Recognition of a LytTR regulator surface by a nanobody

A surface that mixes charged, aromatic and aliphatic side chains poses a problem of balance: a binder profits from covering the nonpolar parts, but pays for polar groups buried without a partner. The LytTR family transcriptional regulator from Chitinophagaceae presents such a surface, built from helices, a strand and loops. All structures and effects described here come from computation, not from experiment.

Target sequence: MMTTLMNEKDTKKRTRILVKKGVEYILLKLEDVVFFYTEEKLVFAIDKMKQKYVVDKNLSMLEAGLDNTVFFRANRKYIVNINFVKGYKPYQKVKLIVDMTLPDLNHSIIVSQETAPYFRKWIAEM

Starting nanobody: QVQLVESGGGLVQAGGSLRLSCAASGSIFSVRNHGWYRQAPGKQRELVAAIVRFGSTVYADSVKGRFTLSRDNAKNTVYLQMNSLKPEDTAVYYCNVGGNPGYWGQGTQVTVSS

The predicted pose of the binder on its target:
């Protein structure tokens, strides 16, 4: 008996997410999202052009539905896209700080001691 | 290389309860996203509940307060307790690990009669 991917009728992968910028609703390609983050009880997406969008889902809901081989919940504030991660380095001995491929994002993405081994495994399995 | 074994579905009258279980095996790394989706005839698959990183549990609005997801980490098994079932809960319920596309169970039918 084959326990495989999703039911055939719903096997199509979601590749876009509905976001809001000002009054506009935009279907943003997930591959273009650098990270999602939360600030002041709102959730935002930052795209590869550094544009900021509002997302009408909390980070846990996003995490549940996203492809976890591409998107990793780094901490309570950030979900990062592997395709925009340059690397990582030690931070305060036991934590990690994530280096992003895009310059001047002005976001510090810290991975806790508890989460660090999962982050390393996630990176290594790419 | 994750294998999922689902059980617990069936036929129940409205207002009744069912408990689904999903045991995960294979190359289990500490994937924190483990939960349930459902698909009713003619509808798209929808998230029902999932346990994600940091121990948070996410529920669809339509099941909040009626369904409870729990996990036994020693057995790599999640349980979905479904109470106060309604005919609109009728669907094939699929276990999921790793989000979408992720890994999926074969599905178990839940039928709630009036």
């Amino acid at each position: 008996m084959m326990t495989t991917l999703m039911n055939e009728k719903d096997t199509k992968k979601r590749t876009r997410i509905l976001v809001k910028k000002g009054v506009e609703y935009i279907l943003l390609k997930l591959e273009d999202v650098v990270f999602f983050y939360t600030e002041e009880k709102l959730v935002f997406a930052i795209d590869k052009m550094k544009q900021k969008y509002v997302v009408d889902k909390n980070l846990s809901m996003l995490e549940a539905g996203l492809d976890n081989t591409v998107f990793f919940r780094a901490n309570r504030k950030y979900i990062v896209n592997i395709n925009f991660v340059k690397g990582y380095k030690p931070y305060q001995k036991v934590k990690l700080i994530v280096d992003m491929t895009l310059p001047d994002l002005n976001h510090s993405i810290i991975v806790s001691q508890e989460t660090a081994p999962y982050f390393r495994k996630w990176i290594a399995e790419m | 290389q994750v294998q999922l074994v689902e059980s617990g579905g069936g036929l129940v009258q409205a207002g009744g309860s069912l408990r689904l279980s999903c045991a995960a095996s294979g190359s289990i790394f500490s994937v924190r996203n483990h939960g349930w989706y459902r698909q009713a005839p003619g509808k798209q698959r929808e998230l029902v509940a999932a346990i994600v990183r940091f121990g948070s549990t996410v529920y669809a609005d339509s099941v909040k307060g009626r369904f409870t997801l729990s996990r036994d980490n020693a057995k790599n098994t999640v349980y979905l307790q479904m109470n106060s079932l309604k005919p609109e809960d009728t669907a094939v319920y699929y276990c999921n690990v790793g989000g979408n596309p992720g890994y999926w169970g074969q599905g178990t039918q839940v039928t709630v009669s009036s």

Numbering is sequential along each chain, with no antibody scheme. At the outset, the binder's CDR1 lies against target Tyr118 and Lys121, its CDR2 spans the helix around Glu63 and the strand around Arg73, and its CDR3 meets Asp67 and Asn68. Every change is made in the binder, and each mutant is compared with the parent sequence, the best design up to that point.

The change p.Val52Ile is likely a major setback. In CDR2, Val52 rests against target Ser60, Glu63 and Ala64, whereas the mutant yields no reliable model of the complex. The fit against this helix may leave no room for an extra methylene group.

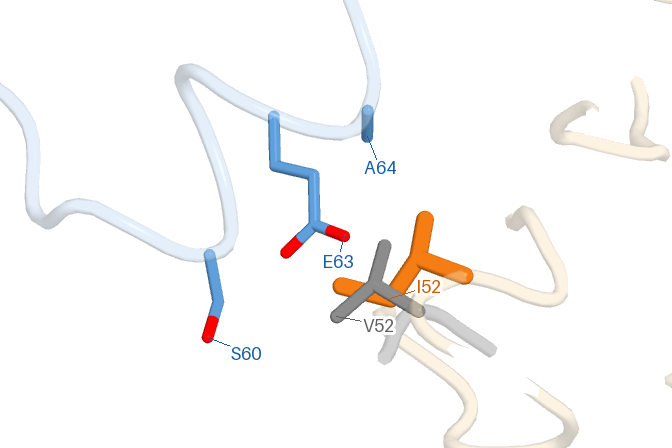
The site of p.Val52Ile beside Ser60, Glu63 and Ala64, with the old side chain gray, the new one orange and target residues blue. In every panel, a dashed line is a polar contact in that particular model; some don't hold up in repeat predictions, and the text doesn't count them.

The mutant p.Pro101Ile is flagged as probably far looser than the parent sequence. Pro101 of CDR3 touches target Asp67, and with isoleucine the binder cannot be placed with confidence. The proline ring may be needed to restrain the loop.

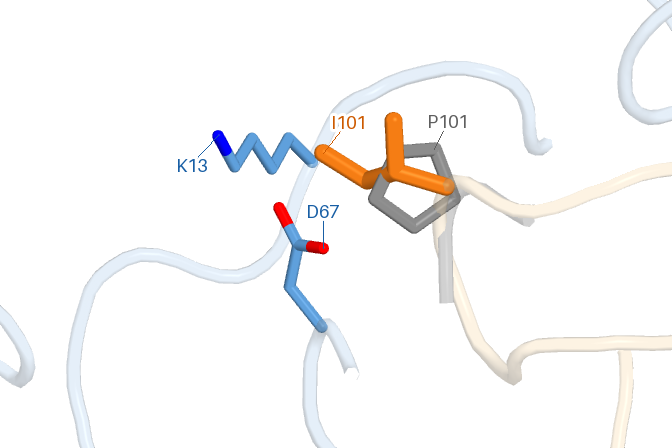
The p.Pro101Ile mutant laid onto the earlier pose, near target Lys13 and Asp67.

Owing to p.Gly98Ser, the complex is predicted to weaken greatly. Gly98 in CDR3 forms a main-chain hydrogen bond with the backbone of target Asn68, while the serine mutant has no dependable pose. So close an approach may require a residue without a side chain.

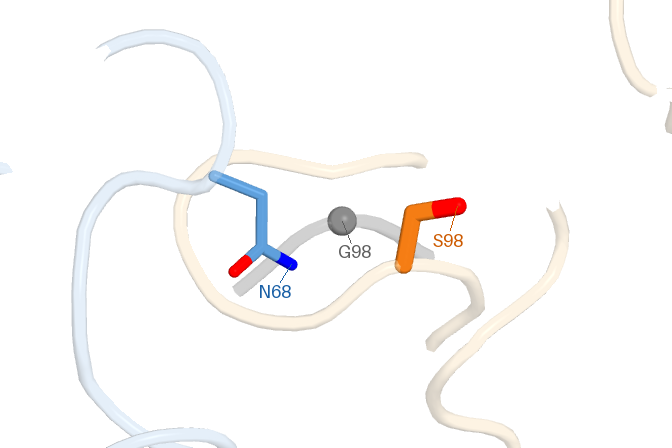
The site of p.Gly98Ser, with target Asn68.

The change p.Ser30Phe is likely an improvement. Ser30 in CDR1 contacts only Tyr118 of the target, but phenylalanine also reaches Lys121, Trp122 and Glu125. The ring plausibly covers aromatic surface and the aliphatic stems of the charged residues. This mutant becomes the parent sequence.

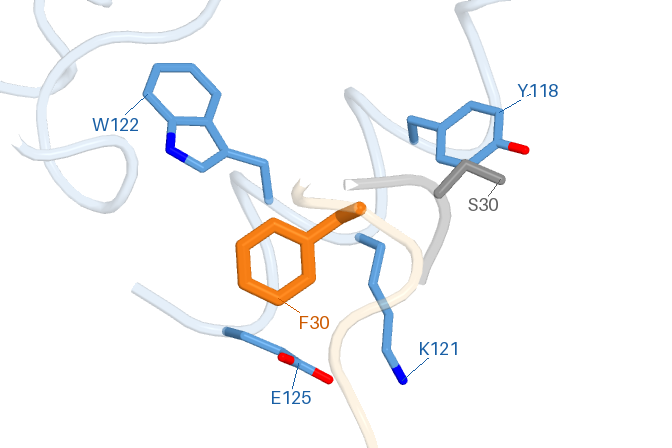
The change p.Ser30Phe among target Tyr118, Lys121, Trp122 and Glu125, with the old binder laid onto the new pose.

The mutant p.Asn100Tyr is flagged as probably much looser than its parent. The backbone of Asn100, in CDR3, hydrogen-bonds to that of target Asp67. With tyrosine no trustworthy arrangement emerges, so the contacts cannot explain the loss in this background.

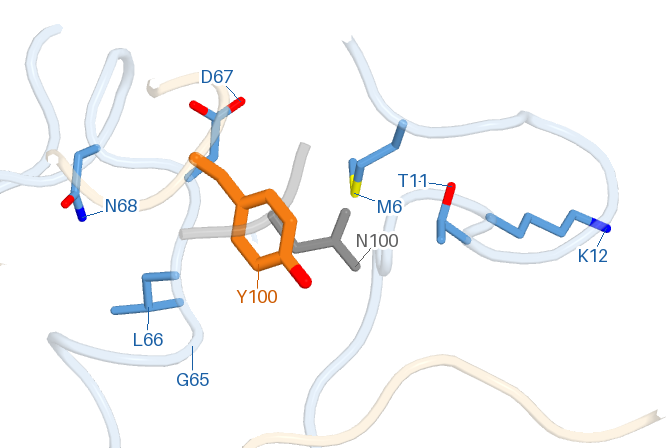
The site of p.Asn100Tyr, with target Met6, Thr11, Lys12 and Gly65 to Asn68.

With p.Val31Leu, the complex is expected to weaken sharply. Val31 in CDR1 only grazes target Asn68, yet leucine leaves the docking uncertain. So marginal a contact explains little, and the valine may instead support the loop's shape.

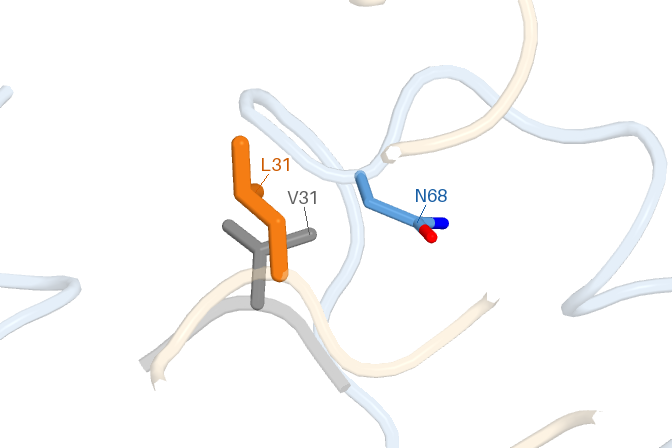
The site of p.Val31Leu, with target Asn68.

The change p.Ser56Asp is likely a step forward. Both residues at this CDR2 position hydrogen-bond to target Ser60, but a carboxylate may be the stronger acceptor and may suit the positive charge of nearby Arg76. Asp56 joins Phe30 in the parent sequence.

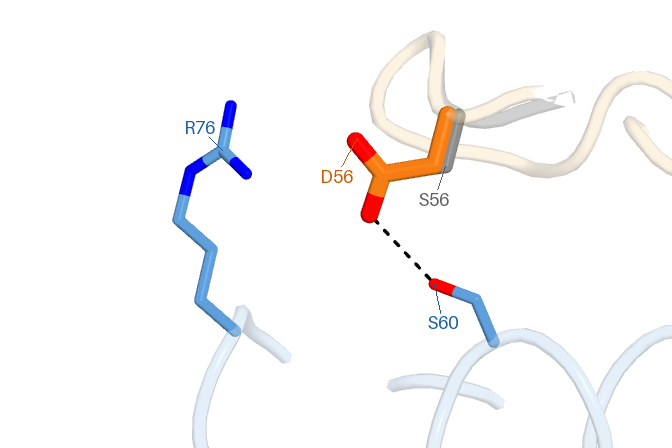
The change p.Ser56Asp beside target Ser60 and Arg76.

The mutant p.Arg53Phe is flagged as probably tighter than its parent. This CDR2 residue keeps its backbone hydrogen bond to target Glu63 and its contact with Phe72, while exchanging Arg73 for Thr115 and Tyr118. A neutral ring presumably suits these aromatic neighbours better than a cation next to Arg73 does. Binder Asp56 also gains a salt bridge with target Arg76, and Phe53 is carried forward.

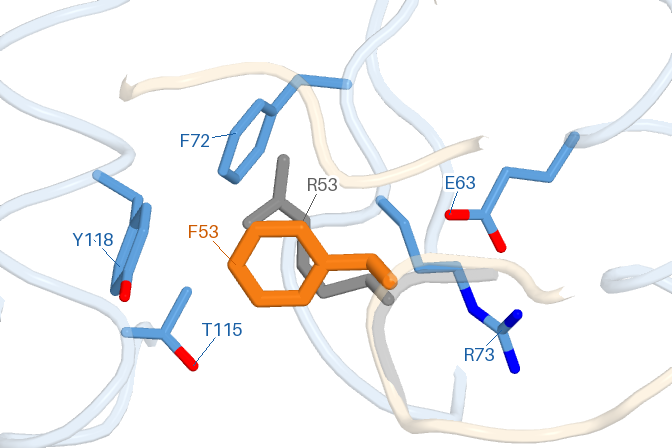
The change p.Arg53Phe among target Glu63, Phe72, Arg73, Thr115 and Tyr118.

With p.Gly99Pro, the complex is predicted to hold about as well as before. Gly99 in CDR3 skims target Ala64, Leu66 and Asn68, whereas proline settles against Phe72 and the binder shifts. Its Phe30 gains target Pro117 and Tyr118 but gives up Trp122 and Glu125. Gains and losses appear to cancel, and the parent sequence stands.

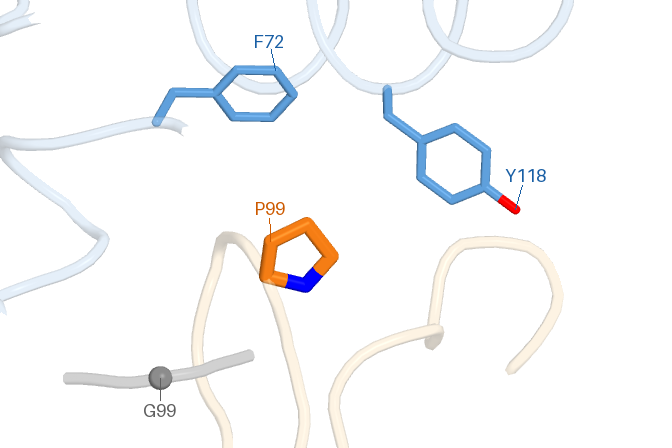
The change p.Gly99Pro near target Phe72 and Tyr118, with the old binder laid onto the new pose.

The change p.Asn100Tyr, made now in a parent carrying Phe30, Phe53 and Asp56, is likely a wash. Tyrosine preserves the backbone hydrogen bonds to target Leu66 and Asp67 and adds contacts with Met6 and Arg14, while binder Pro101 loses target Lys13. The ring is tolerated here but brings no evident benefit, and it is not retained.

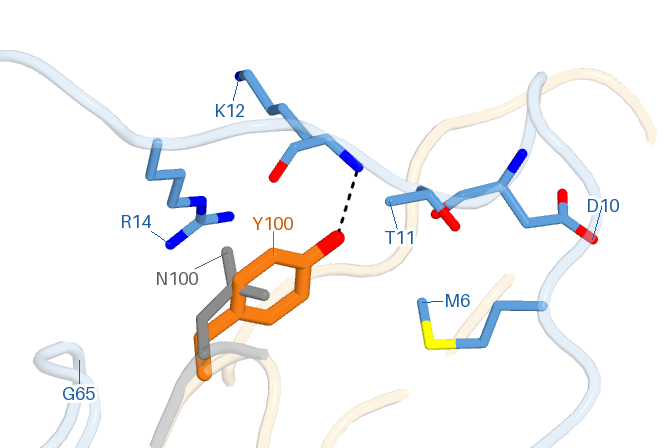
The change p.Asn100Tyr near target Met6, Asp10, Thr11, Lys12, Arg14 and Gly65.

The double mutant p.Phe30Met+p.Asp56Leu is flagged as probably far looser than the parent sequence. Met30 touches target Thr69 in place of Lys121, Trp122 and Glu125. Leu56 can make neither the hydrogen bond to Ser60 nor the salt bridge to Arg76. Either loss could matter, and their shares cannot be separated.

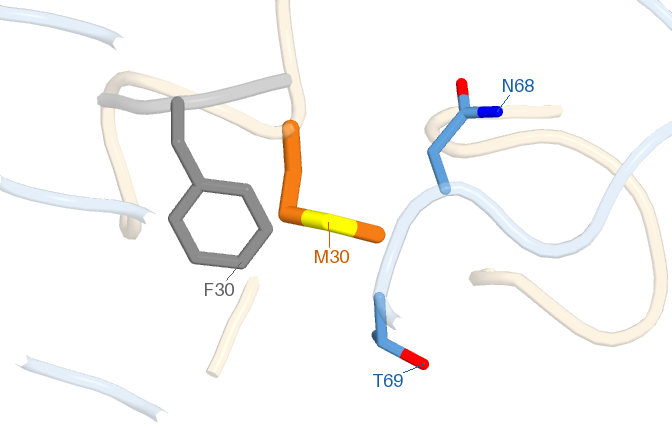
The change p.Phe30Met near target Asn68 and Thr69, with the old binder laid onto the new pose.

Owing to p.Gly99Pro+p.Asn100Tyr, the complex is predicted to strengthen. The binder shifts, with Pro99 lying only lightly against target Asn68 and Phe72, and Phe30 again leaving Trp122 and Glu125 for Pro117 and Tyr118. Position 100 abandons its backbone bonds to Leu66 and Asp67. Its tyrosine now lies against Thr69, Lys121, Trp122 and Glu125, and hydrogen-bonds to the backbone of Glu125.

Neither change helps this parent alone. The proline seems to set a geometry in which the tyrosine can fill the surface that Phe30 vacates. Both enter the parent sequence.

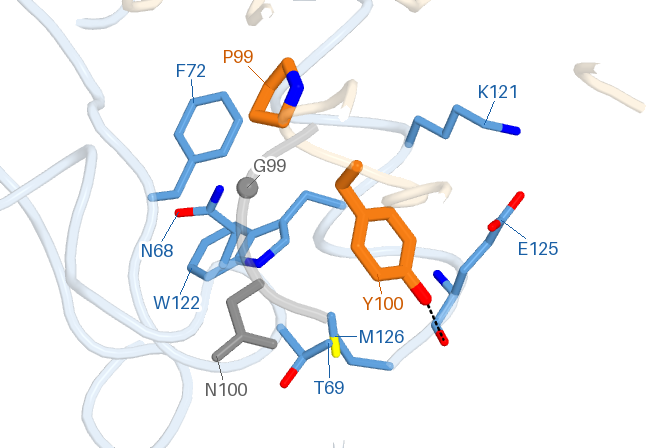
The changes p.Gly99Pro+p.Asn100Tyr among target Asn68, Thr69, Phe72, Lys121, Trp122, Glu125 and Met126, with the old binder laid onto the new pose.

The change p.Asp56Phe is likely a severe setback. The hydrogen bond to target Ser60 gives way to a ring resting on Arg76, and binder Phe54 loses its own packing against that arginine. Nonpolar bulk appears a poor substitute for a small polar group here.

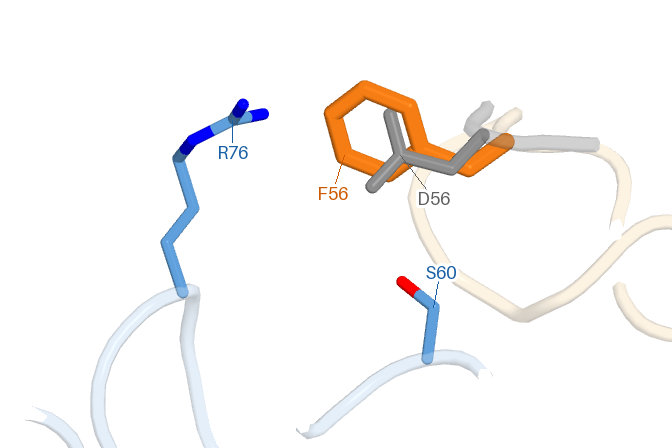
The change p.Asp56Phe beside target Ser60 and Arg76.

The mutant p.Phe29Tyr+p.Asp56Tyr is flagged as probably looser than its parent. Position 29 in CDR1 merely brushes target Tyr118 with either ring. Tyr56 loses the hydrogen bond to Ser60 and hardly engages Arg76. This echoes the other bulky residues at position 56, although neither change is isolated.

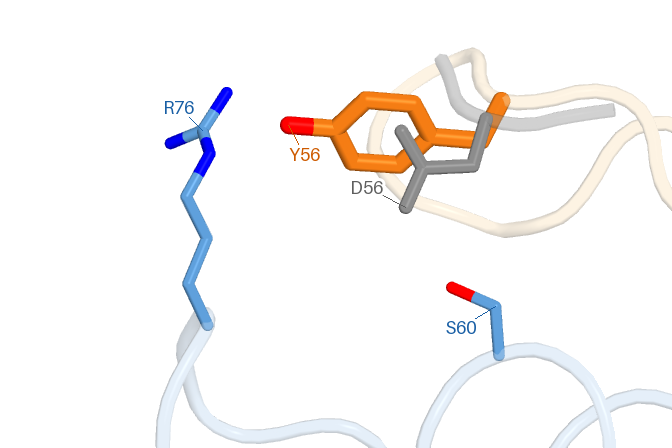
The change p.Asp56Tyr beside target Ser60 and Arg76.

Owing to p.Pro99Leu, the modelled complex weakens greatly. Leucine, like proline, makes only glancing contacts, but the binder moves and its Tyr100 takes up target Thr11 and Asp67. Hydrogen bonds from binder Asn33 to Glu63 and from binder Tyr37 to the Ala64 backbone disappear. Proline's value thus seems to lie in conformation more than hydrophobicity.

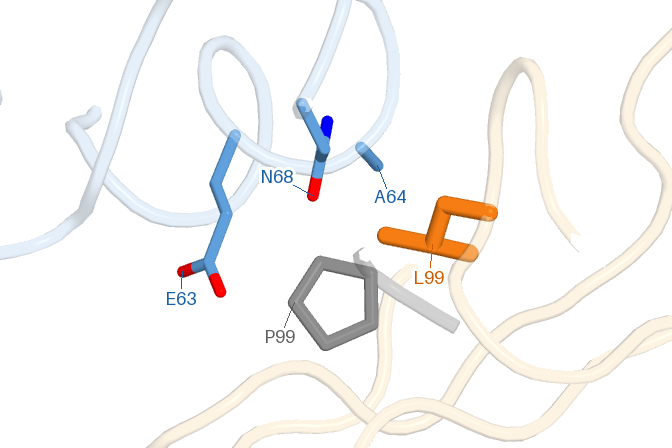
The change p.Pro99Leu near target Glu63, Ala64 and Asn68, with the old binder laid onto the new pose.

The change p.Pro99Ser is likely a setback. Serine just reaches target Tyr118, in place of Asn68 and Phe72. Binder Tyr100 turns toward those two residues and loses its packing against Glu125, again suggesting that proline positions its neighbour.

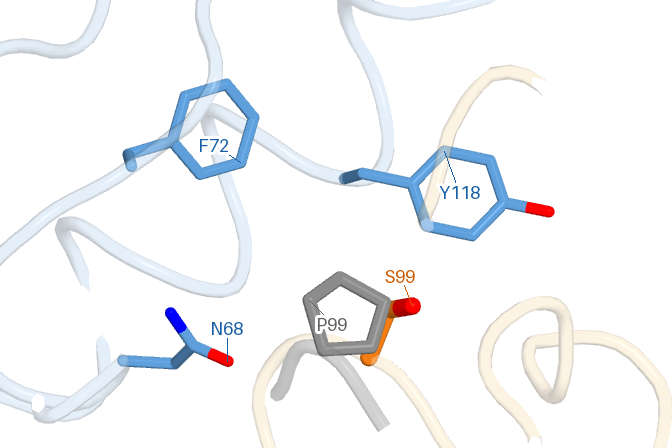
The change p.Pro99Ser near target Asn68, Phe72 and Tyr118.

The best design overall is therefore p.Ser30Phe+p.Arg53Phe+p.Ser56Asp+p.Gly99Pro+p.Asn100Tyr. Its interface is modelled with confidence, and it is predicted to bind far better than the starting nanobody.

Final nanobody: QVQLVESGGGLVQAGGSLRLSCAASGSIFFVRNHGWYRQAPGKQRELVAAIVFFGDTVYADSVKGRFTLSRDNAKNTVYLQMNSLKPEDTAVYYCNVGPYPGYWGQGTQVTVSS

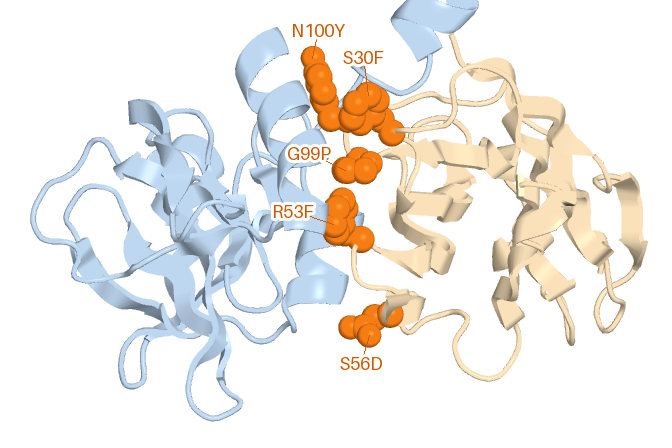
The whole final complex, with the target pale blue, the binder pale orange and side chains that differ from the start as orange spheres.

For this target, the predictions favor aromatic cover of the helix running from Thr115 to Glu125. Binder Phe53 serves Thr115 and Tyr118, Phe30 serves Pro117, Tyr118 and Lys121, and Tyr100, when preceded by Pro99, serves Lys121, Trp122 and Glu125. At target Ser60 they favor a small hydrogen-bonding residue in position 56, with aspartate the best tried, although its salt bridge to Arg76 does not persist in the final model. Binder Asn33, Tyr37, Val52 and Val58 hold the helix from Ser60 to Ala64, and Phe54 covers target Arg73, Asn75 and Arg76.

The predictions disfavor bulk at binder position 56, leucine or serine in place of Pro99, and, at least in the early backgrounds tested, enlargement of Val31, Val52 or Gly98 and isoleucine in place of Pro101. Added nonpolar surface appears to pay only where the loop can present it to a matching patch of the target.